Mutations at the interface between a nanobody and hydrogenase maturation factor HypC

The surface of HypC covered by the nanobody was built mainly from β-strands and neighbouring loops, with an acidic stretch of helix at one side. It combined exposed isoleucines with several charged side chains. All structures and outcomes described here were computed predictions, and none was measured in a laboratory.

The HypC sequence was: MCLAIPGQVIEVNGMIGAVEIGGVRRDVSFALIDEPKIGDYVLVHVGNAIAAIDEDEAMKTLEAFEELAAAMDLLERGGAA

The starting nanobody sequence was: QVQLQESGGGLVQAGGSLRLSCAASGSVSSRRGITWYRQAPGKQREWVATMGFLGVKDYASSVEGRFTLSRDNAKNTVYLQMNSLKPEDTAVYYCNLRRKSVDYWGQGTQVTVSS

A model of the two together, with the target as the first chain:
Amino acid sequence: MCLAIPGQVIEVNGMIGAVEIGGVRRDVSFALIDEPKIGDYVLVHVGNAIAAIDEDEAMKTLEAFEELAAAMDLLERGGAA
Amino acid sequence: QVQLQESGGGLVQAGGSLRLSCAASGSVSSRRGITWYRQAPGKQREWVATMGFLGVKDYASSVEGRFTLSRDNAKNTVYLQMNSLKPEDTAVYYCNLRRKSVDYWGQGTQVTVSS
């Protein structure tokens, strides 16, 4: 499991704003990175954007999280059955 | 290359409605996220609304409750439904897509709200 989760920047208001993480809007601080732009991808840890990341790497990471979540759901349902 | 085309602007009475379209073409889908901005004469361009990659919608406080984003992935298009329009909404509306640190802009569509 990754300690930081990628999100797409969707709002910037100075050093604060919002990202889209897991289909949900989250407030974040941009104080730790330079010049966040709407549409960029960032890694988020505990309400802070800690790094800008490449769009392609963000997509691979997000796909990996989706696959893990689906596998966990299947294991839980299979175990419960 | 990404190309964006706005449409749907026009003249409307205060309290009226318009639906803007932002059609994306080229090597990228509008699913990558589309942002609407507007610019009134003599003013700086201001953020209006963002449709994120995963479909999260975020709005400027000045338009929240009146404007609604939607998208049609088959048509590669994002829509901005503008209701309860006010003269203050008069501006050129632009859609923007950011990919690999490059901003792509449409040509803009004029919205004029008469009192």

Residues were numbered sequentially along each chain, without an antibody numbering scheme. In the starting model, the nanobody's second binding loop, CDR2, made backbone hydrogen bonds to target Gln8 and Glu20, while CDR1 and CDR3 presented basic side chains to acidic partners. Throughout, mutated residues belong to the binder and the residues they contact belong to HypC.

1. Leu54→Val shortened a CDR2 side chain lying against target Glu20, Gly22 and Gly23, while Arg98→Lys altered a CDR3 residue salt-bridged to Asp40. The predicted interaction between HypC and this mutant suffered greatly relative to the starting design. No reliable binding orientation emerged, so although both substitutions were conservative, the loss could not be traced to either.

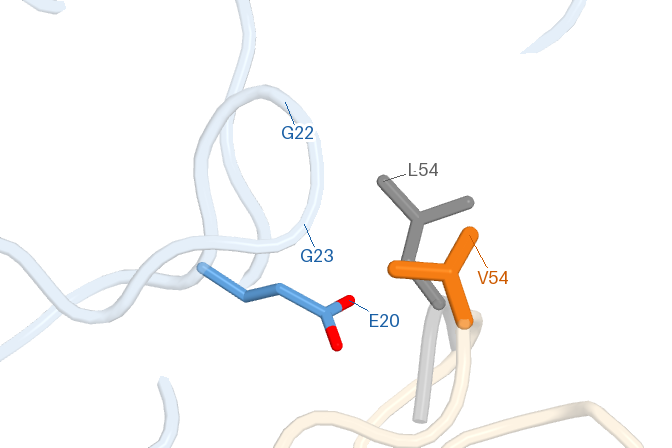
Leu54→Val is laid onto the earlier design's pose, with the old side chain in gray, the new one in orange, and target Glu20, Gly22 and Gly23 in blue. Dashes in these pictures mark polar contacts in a single prediction; the text goes by what most predictions agree on, which may be fewer bonds.

2. Asp58→Gln neutralised a CDR2 residue paired with target Arg25, and Lys100→Asp reversed the charge of a CDR3 residue paired with Asp56. In summary, the prediction was a large setback. The nanobody could not be placed with confidence. Repulsion between the new aspartate and the target's acidic helix was a plausible cause, but was not tested alone.

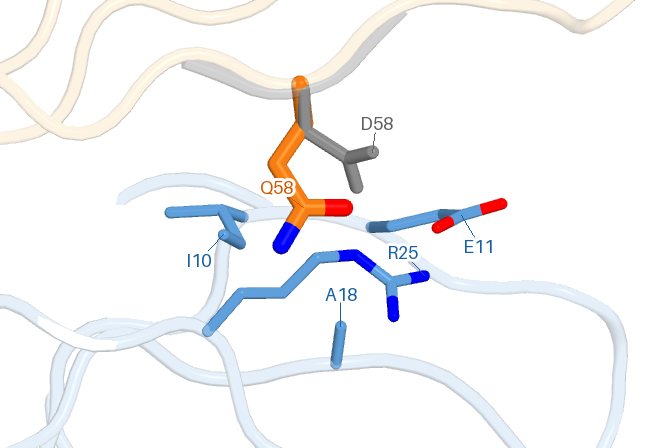
Asp58→Gln is overlaid on the earlier pose beside target Ile10, Glu11, Ala18 and Arg25.

3. Arg32→Pro, Leu54→Tyr and Asp58→Val replaced, respectively, the CDR1 partner of target Glu55, the leucine beside Glu20 and the partner of Arg25. Together they greatly weakened predicted binding. The complex was too uncertain to interpret, leaving the removal of charges inseparable from the backbone constraint of proline or the bulk of tyrosine.

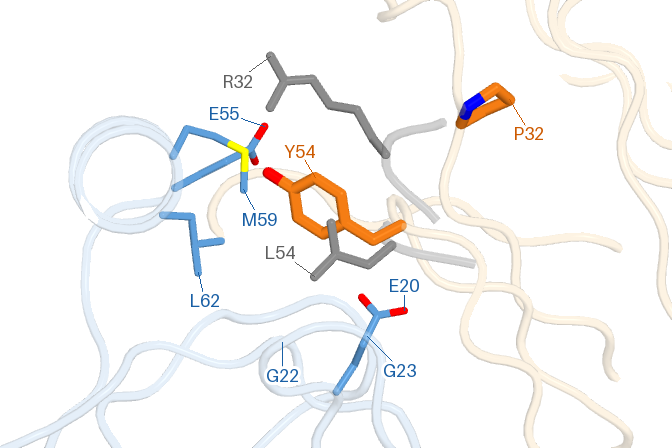
Leu54→Tyr and Arg32→Pro are superimposed on the earlier pose near target Glu20, Gly22, Glu55 and Met59.

4. Val56→His changed a CDR2 residue resting on target Glu20, Gly23, Val24 and Arg25, and was combined with Arg98→Lys opposite Asp40. The modelled interaction suffered severely, and no dependable arrangement was found. Lys98 was shared with the first mutant, hinting that positive charge alone might not replace arginine's reach and broad guanidinium group.

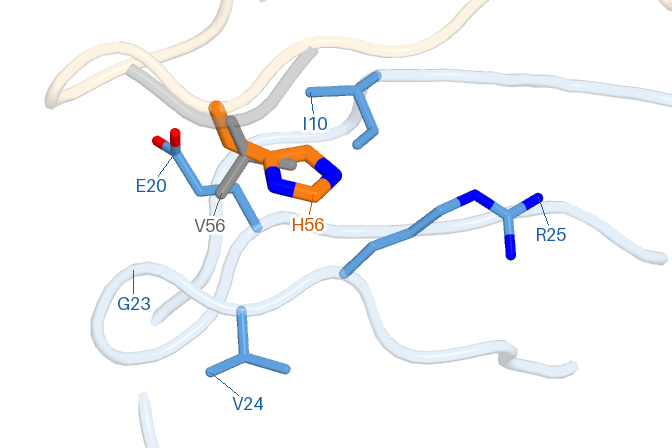
Val56→His is laid onto the earlier pose among target Ile10, Glu20, Val24 and Arg25.

5. Phe53→Leu removed a CDR2 aromatic ring that touched target Met59, and Asp58→Thr removed a carboxylate near Glu11 and Arg25. The computed result amounted to a major setback, and the starting sequence remained the best design so far. Without a trustworthy pose, there were no contacts to explain the decline.

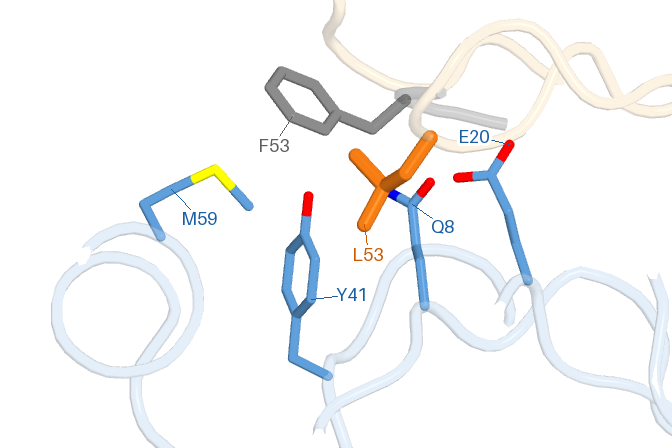
Phe53→Leu is overlaid on the earlier pose with target Gln8, Glu20, Tyr41 and Met59.

6. Gly52→Ala, Phe53→Ile and Leu54→Tyr altered consecutive CDR2 residues. The glycine had only grazed target Gln8, Ile10 and Glu20, the phenylalanine had reached Met59, and the leucine had covered Gly22 and Gly23. These mutations left predicted binding essentially unchanged and were not retained. Ala52 and Tyr54 lay against Glu20 and Ile53 against Gln8, with backbone hydrogen bonds to both target residues surviving. The loop apparently tolerated some new side chains while its backbone stayed engaged.

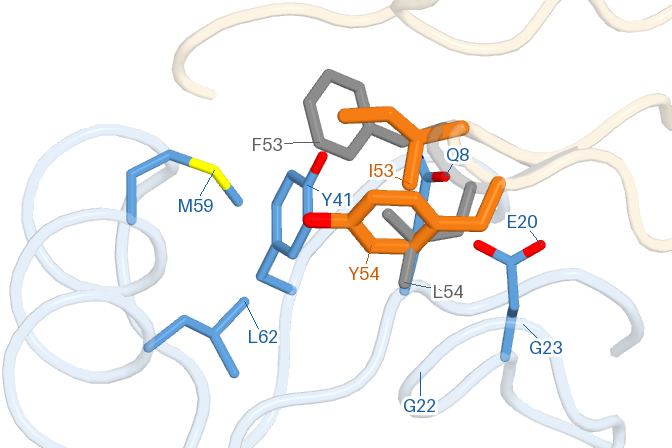
Leu54→Tyr and Phe53→Ile are shown with target Gln8, Glu20, Gly22, Gly23 and Met59.

7. Thr35→Ile changed a CDR1 residue touching target Ile38, alongside Phe53→Met near Met59 and Leu54→Ile near Glu20. The predicted interaction with HypC suffered heavily. Although every replacement was hydrophobic, no convincing binding mode resulted, and the cause remained unresolved.

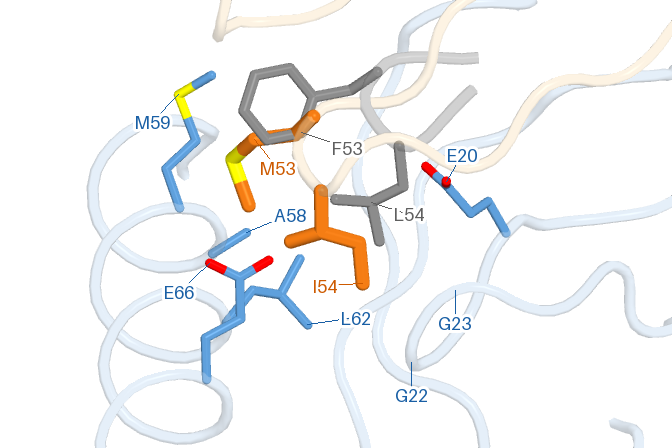
Phe53→Met and Leu54→Ile appear with target Glu20, Gly22, Gly23, Met59 and Leu62.

8. Phe53→Leu, Val56→Leu and Asp58→Val put aliphatic side chains at positions that had contacted target Met59, Val24 and Arg25, respectively. Overall, this was a predicted setback. Leu53 still reached Met59, and both Leu56 and Val58 touched Ile10, but the salt bridge to Arg25 disappeared. Elsewhere, binder Arg99 paired with Glu55, while Arg98 approached the like-charged Lys37. Leaving target Glu11 and Arg25 beside a nonpolar residue at position 58 may have contributed.

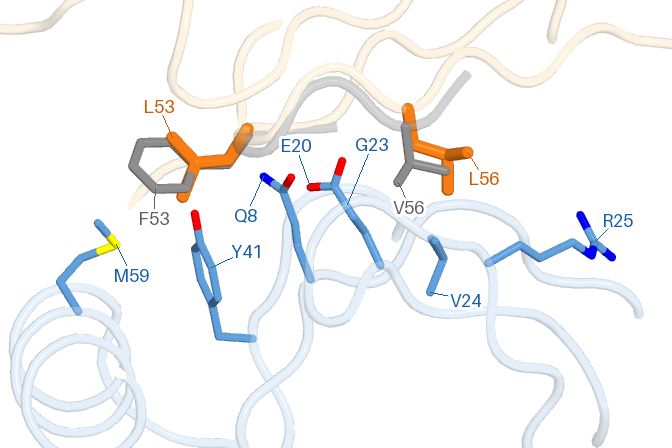
Val56→Leu and Phe53→Leu are drawn with target Gln8, Glu20, Val24, Arg25 and Met59.

9. Ile34→Met changed a CDR1 residue with no persistent target contact, Phe53→Asn replaced the ring against Met59, and Val56→Tyr enlarged the residue over Glu20 and Arg25. The combination strengthened predicted binding and became the best design so far. Asn53 lay against Gln8 and hydrogen-bonded to Tyr41, Tyr56 reached Ile10, and Met34 still made no lasting contact. Binder Arg32 lost its backbone bond to Gln8, and Asp58 its packing against Arg25. The new polar contact offered a likely explanation, although no mutation was isolated.

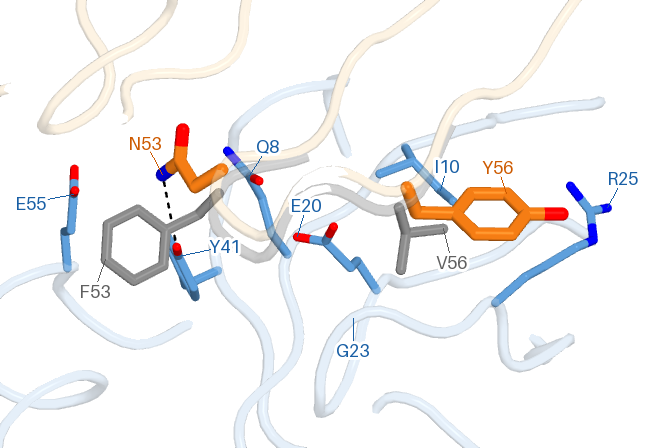
Val56→Tyr and Phe53→Asn are shown with target Gln8, Ile10, Glu20, Arg25 and Tyr41.

10. On this new background, Asn53→Phe replaced the hydrogen-bonding partner of target Tyr41, and Tyr56→Leu replaced the ring over Ile10 and Arg25. The modelled interaction suffered. Phe53 packed broadly, reaching Tyr41, Met59 and Leu62, and Leu56 kept the tyrosine's partners. However, the hydrogen bond to Tyr41 was lost, as were binder Thr50's bond to the Ile10 backbone and framework Trp47's contact with Glu11. Wider hydrophobic contact seemingly did not compensate.

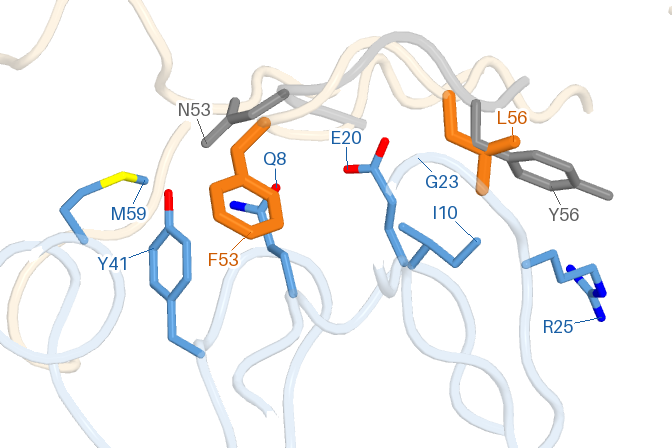
Asn53→Phe and Tyr56→Leu appear with target Gln8, Ile10, Arg25, Tyr41 and Met59.

11. Leu54→Asn made the residue beside target Gly22 and Gly23 polar, and Lys100→Tyr removed the charge that paired with Asp56. The predicted outcome was a large setback, with no well-defined complex. As in the second mutant, losing the lysine's salt bridge may have mattered, though the change at position 54 could also have contributed.

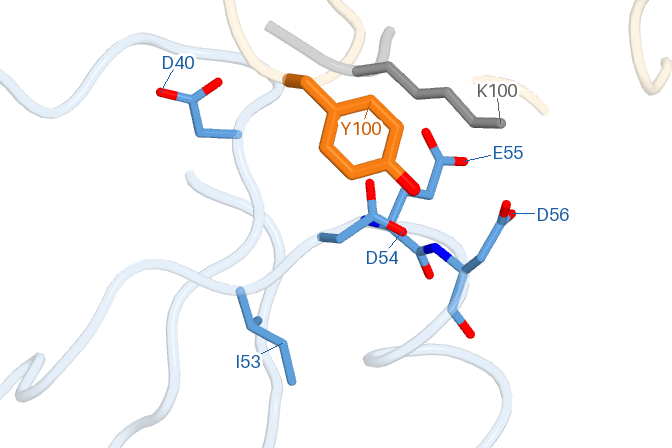
Lys100→Tyr is superimposed on the earlier pose near target Asp40, Asp54, Glu55 and Asp56.

12. Tyr56→His placed a smaller ring at the site over target Ile10 and Arg25, while Arg98→Gly deleted a side chain spanning Lys37, Gly39 and Asp40. The pair sharply weakened predicted binding, and the nanobody's position became uncertain. Glycine could supply neither the packing nor the charge of arginine, although His56 had also appeared in the poorly performing fourth mutant.

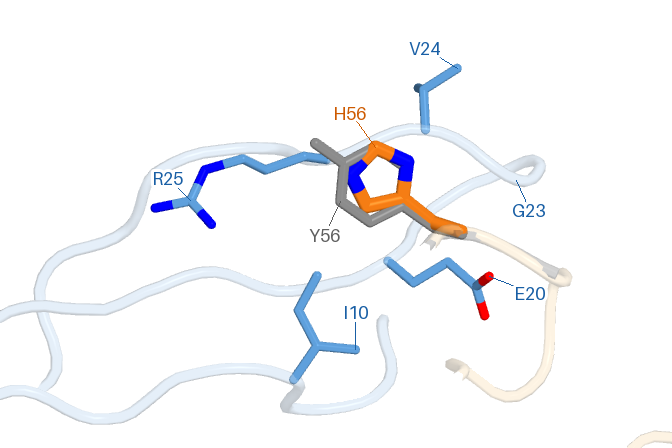
Tyr56→His is laid onto the earlier pose beside target Ile10, Glu20, Val24 and Arg25.

13. Thr50→Val removed a CDR2 hydroxyl bonded to the backbone of target Ile10, Gly52→Asp added a charge where glycine had skimmed Glu20, and Lys100→His replaced the partner of Asp56. The computed interaction suffered greatly, yielding no credible pose. A missing hydrogen bond, repulsion from Glu20 and a lost salt bridge were all possible causes.

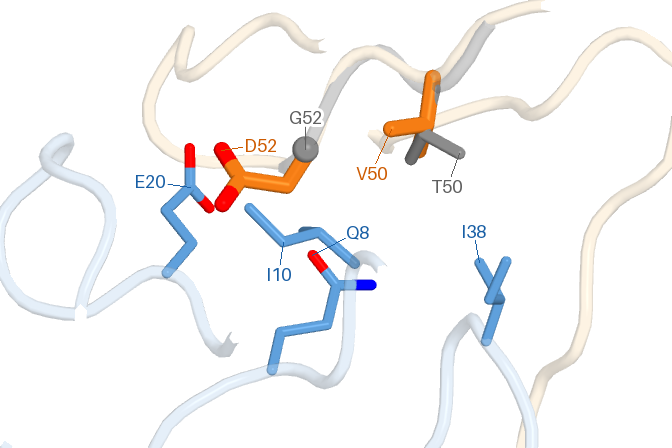
Thr50→Val and Gly52→Asp are overlaid on the earlier pose with target Gln8, Ile10, Glu20 and Ile38.

14. Gly52→Ala, Leu54→Thr and Gly55→Ser altered the loop around target Glu20, which the first residue had brushed and the others had bound through their backbones. In sum, this was a severe predicted setback. Thr54 hydrogen-bonded to Glu20 and Ala52 remained marginal, but Ser55 lost steady contact, and binder residues 53 to 56 no longer made their backbone bonds to Glu20. Since Ala52 had been tolerated in the sixth mutant, Thr54 or Ser55 had probably disturbed the loop, perhaps because its shape required the flexibility of Gly55.

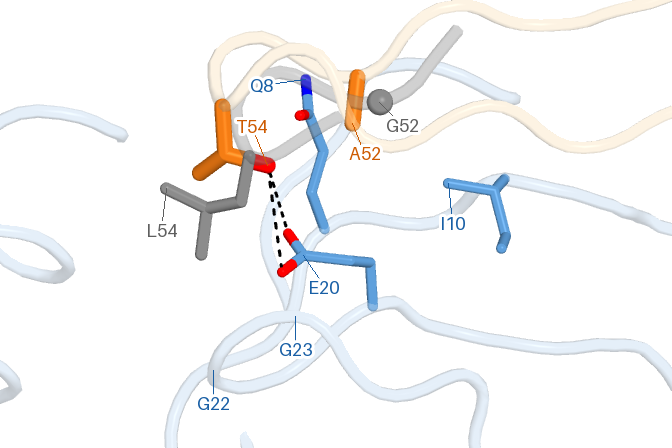
Leu54→Thr and Gly52→Ala are drawn with target Gln8, Ile10, Glu20, Gly22 and Gly23.

15. Leu54→Asp introduced an acid where leucine had rested on target Glu20, and Arg98→Phe substituted an aromatic ring for the partner of Asp40. These mutations greatly weakened modelled binding. No orientation was reliable, but the chemistry suggested repulsion from Glu20 at one site and a lost ion pair at the other.

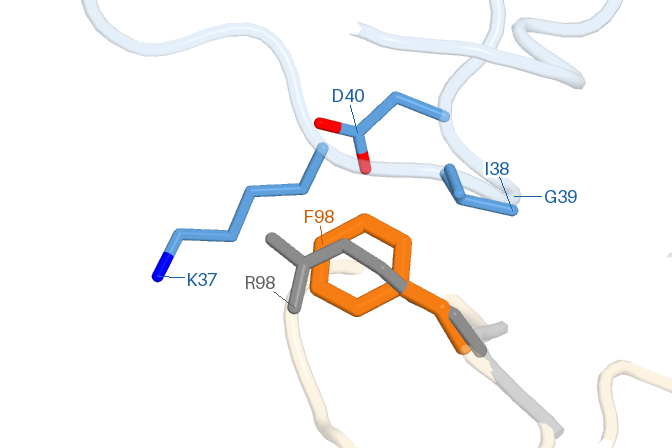
Arg98→Phe is superimposed on the earlier pose against target Lys37, Ile38, Gly39 and Asp40.

16. Tyr56→Gly removed the ring lying across target Ile10, Glu20, Val24 and Arg25. It was paired with Asp58→Thr, which replaced an acid salt-bridged to Arg25 but also close to the negatively charged Glu11. The predicted interaction benefited, and this mutant became the best design so far. Gly56 kept the backbone bond to Glu20, while Thr58 nestled against Ile10 and Glu11 and hydrogen-bonded to both Glu11 and Arg25. A neutral hydroxyl plausibly suited this patch of opposite charges. Thr58 had fared badly beside Leu53 and Val56 in the fifth mutant, however, so any benefit appeared to depend on its neighbours.

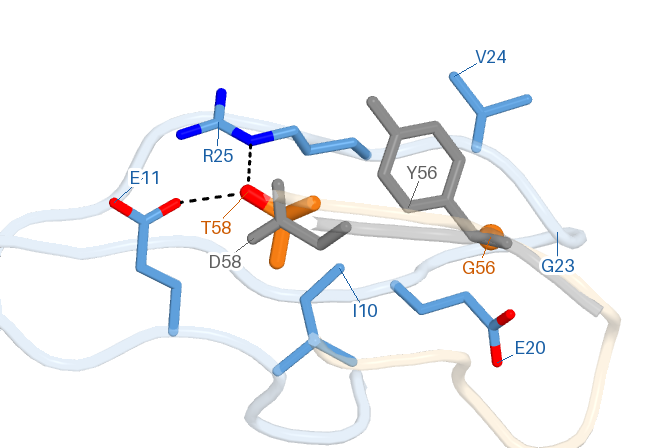
Tyr56→Gly and Asp58→Thr are shown with target Ile10, Glu11, Glu20, Val24 and Arg25.

17. Asn53→Phe replaced the amide bonded to target Tyr41, and Arg98→Tyr replaced the arginine paired with Asp40. The prediction amounted to a large setback, and neither mutation was kept. The complex could not be modelled reliably, but the result was consistent with earlier losses on restoring Phe53 or replacing Arg98.

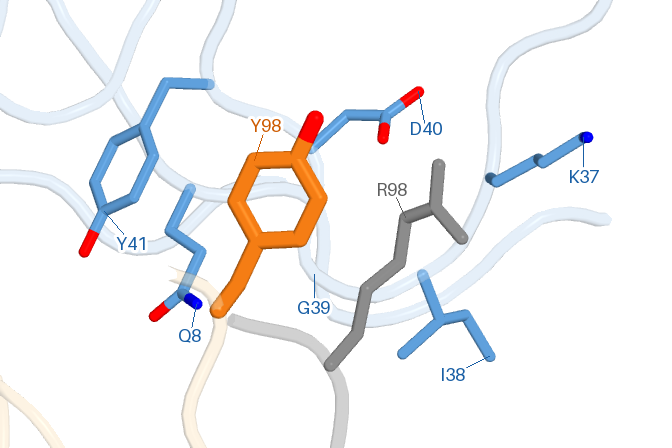
Arg98→Tyr appears with target Lys37, Ile38, Gly39, Asp40 and Tyr41.

The best design overall was the sixteenth mutant, which differed from the starting nanobody by Ile34→Met, Phe53→Asn, Val56→Gly and Asp58→Thr. It was predicted to be far better than the start, although its interface was modelled with only moderate confidence.

Its sequence was: QVQLQESGGGLVQAGGSLRLSCAASGSVSSRRGMTWYRQAPGKQREWVATMGNLGGKTYASSVEGRFTLSRDNAKNTVYLQMNSLKPEDTAVYYCNLRRKSVDYWGQGTQVTVSS

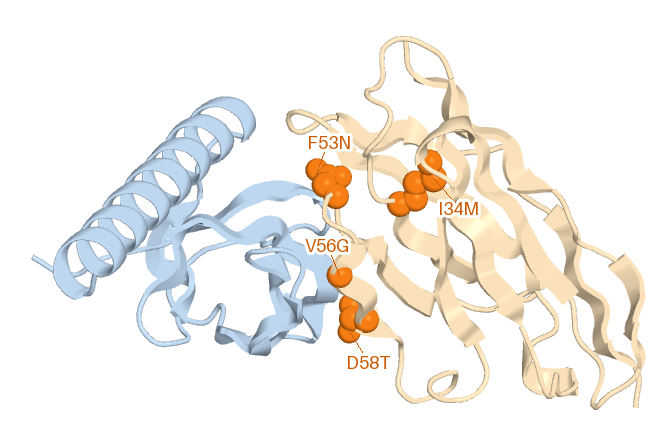
The whole final complex is shown with HypC in pale blue, the nanobody in pale orange, and the side chains that differ from the start as orange spheres.

Taken together, the predictions favoured a binder whose CDR2 backbone, from position 53 to 56, gathered around target Glu20. The preferred loop kept Leu54 and Gly55 and carried a small polar asparagine at 53, facing target Gln8 and Tyr41. Position 56 needed no side chain when accompanied by Thr58, whose hydroxyl could engage both target Glu11 and Arg25. Binder Thr35, Trp47 and Thr50 covered the exposed Ile38 and Ile10 of HypC, with Thr50 also bonding to the target backbone.

Around this centre, the predictions favoured keeping basic binder residues opposite the target's acids: Arg32 with Glu55, Arg98 with Asp40, and Lys100 with Asp56. Every mutant that replaced one of them was predicted to bind far less well, even with lysine at 98. The predictions also argued against acids at binder positions 52 and 54, close to Glu20, and against trading polar contacts at 53 and 58 for purely hydrophobic ones. Because every mutant carried more than one mutation, these preferences were inferred from combinations and were not established for any single residue.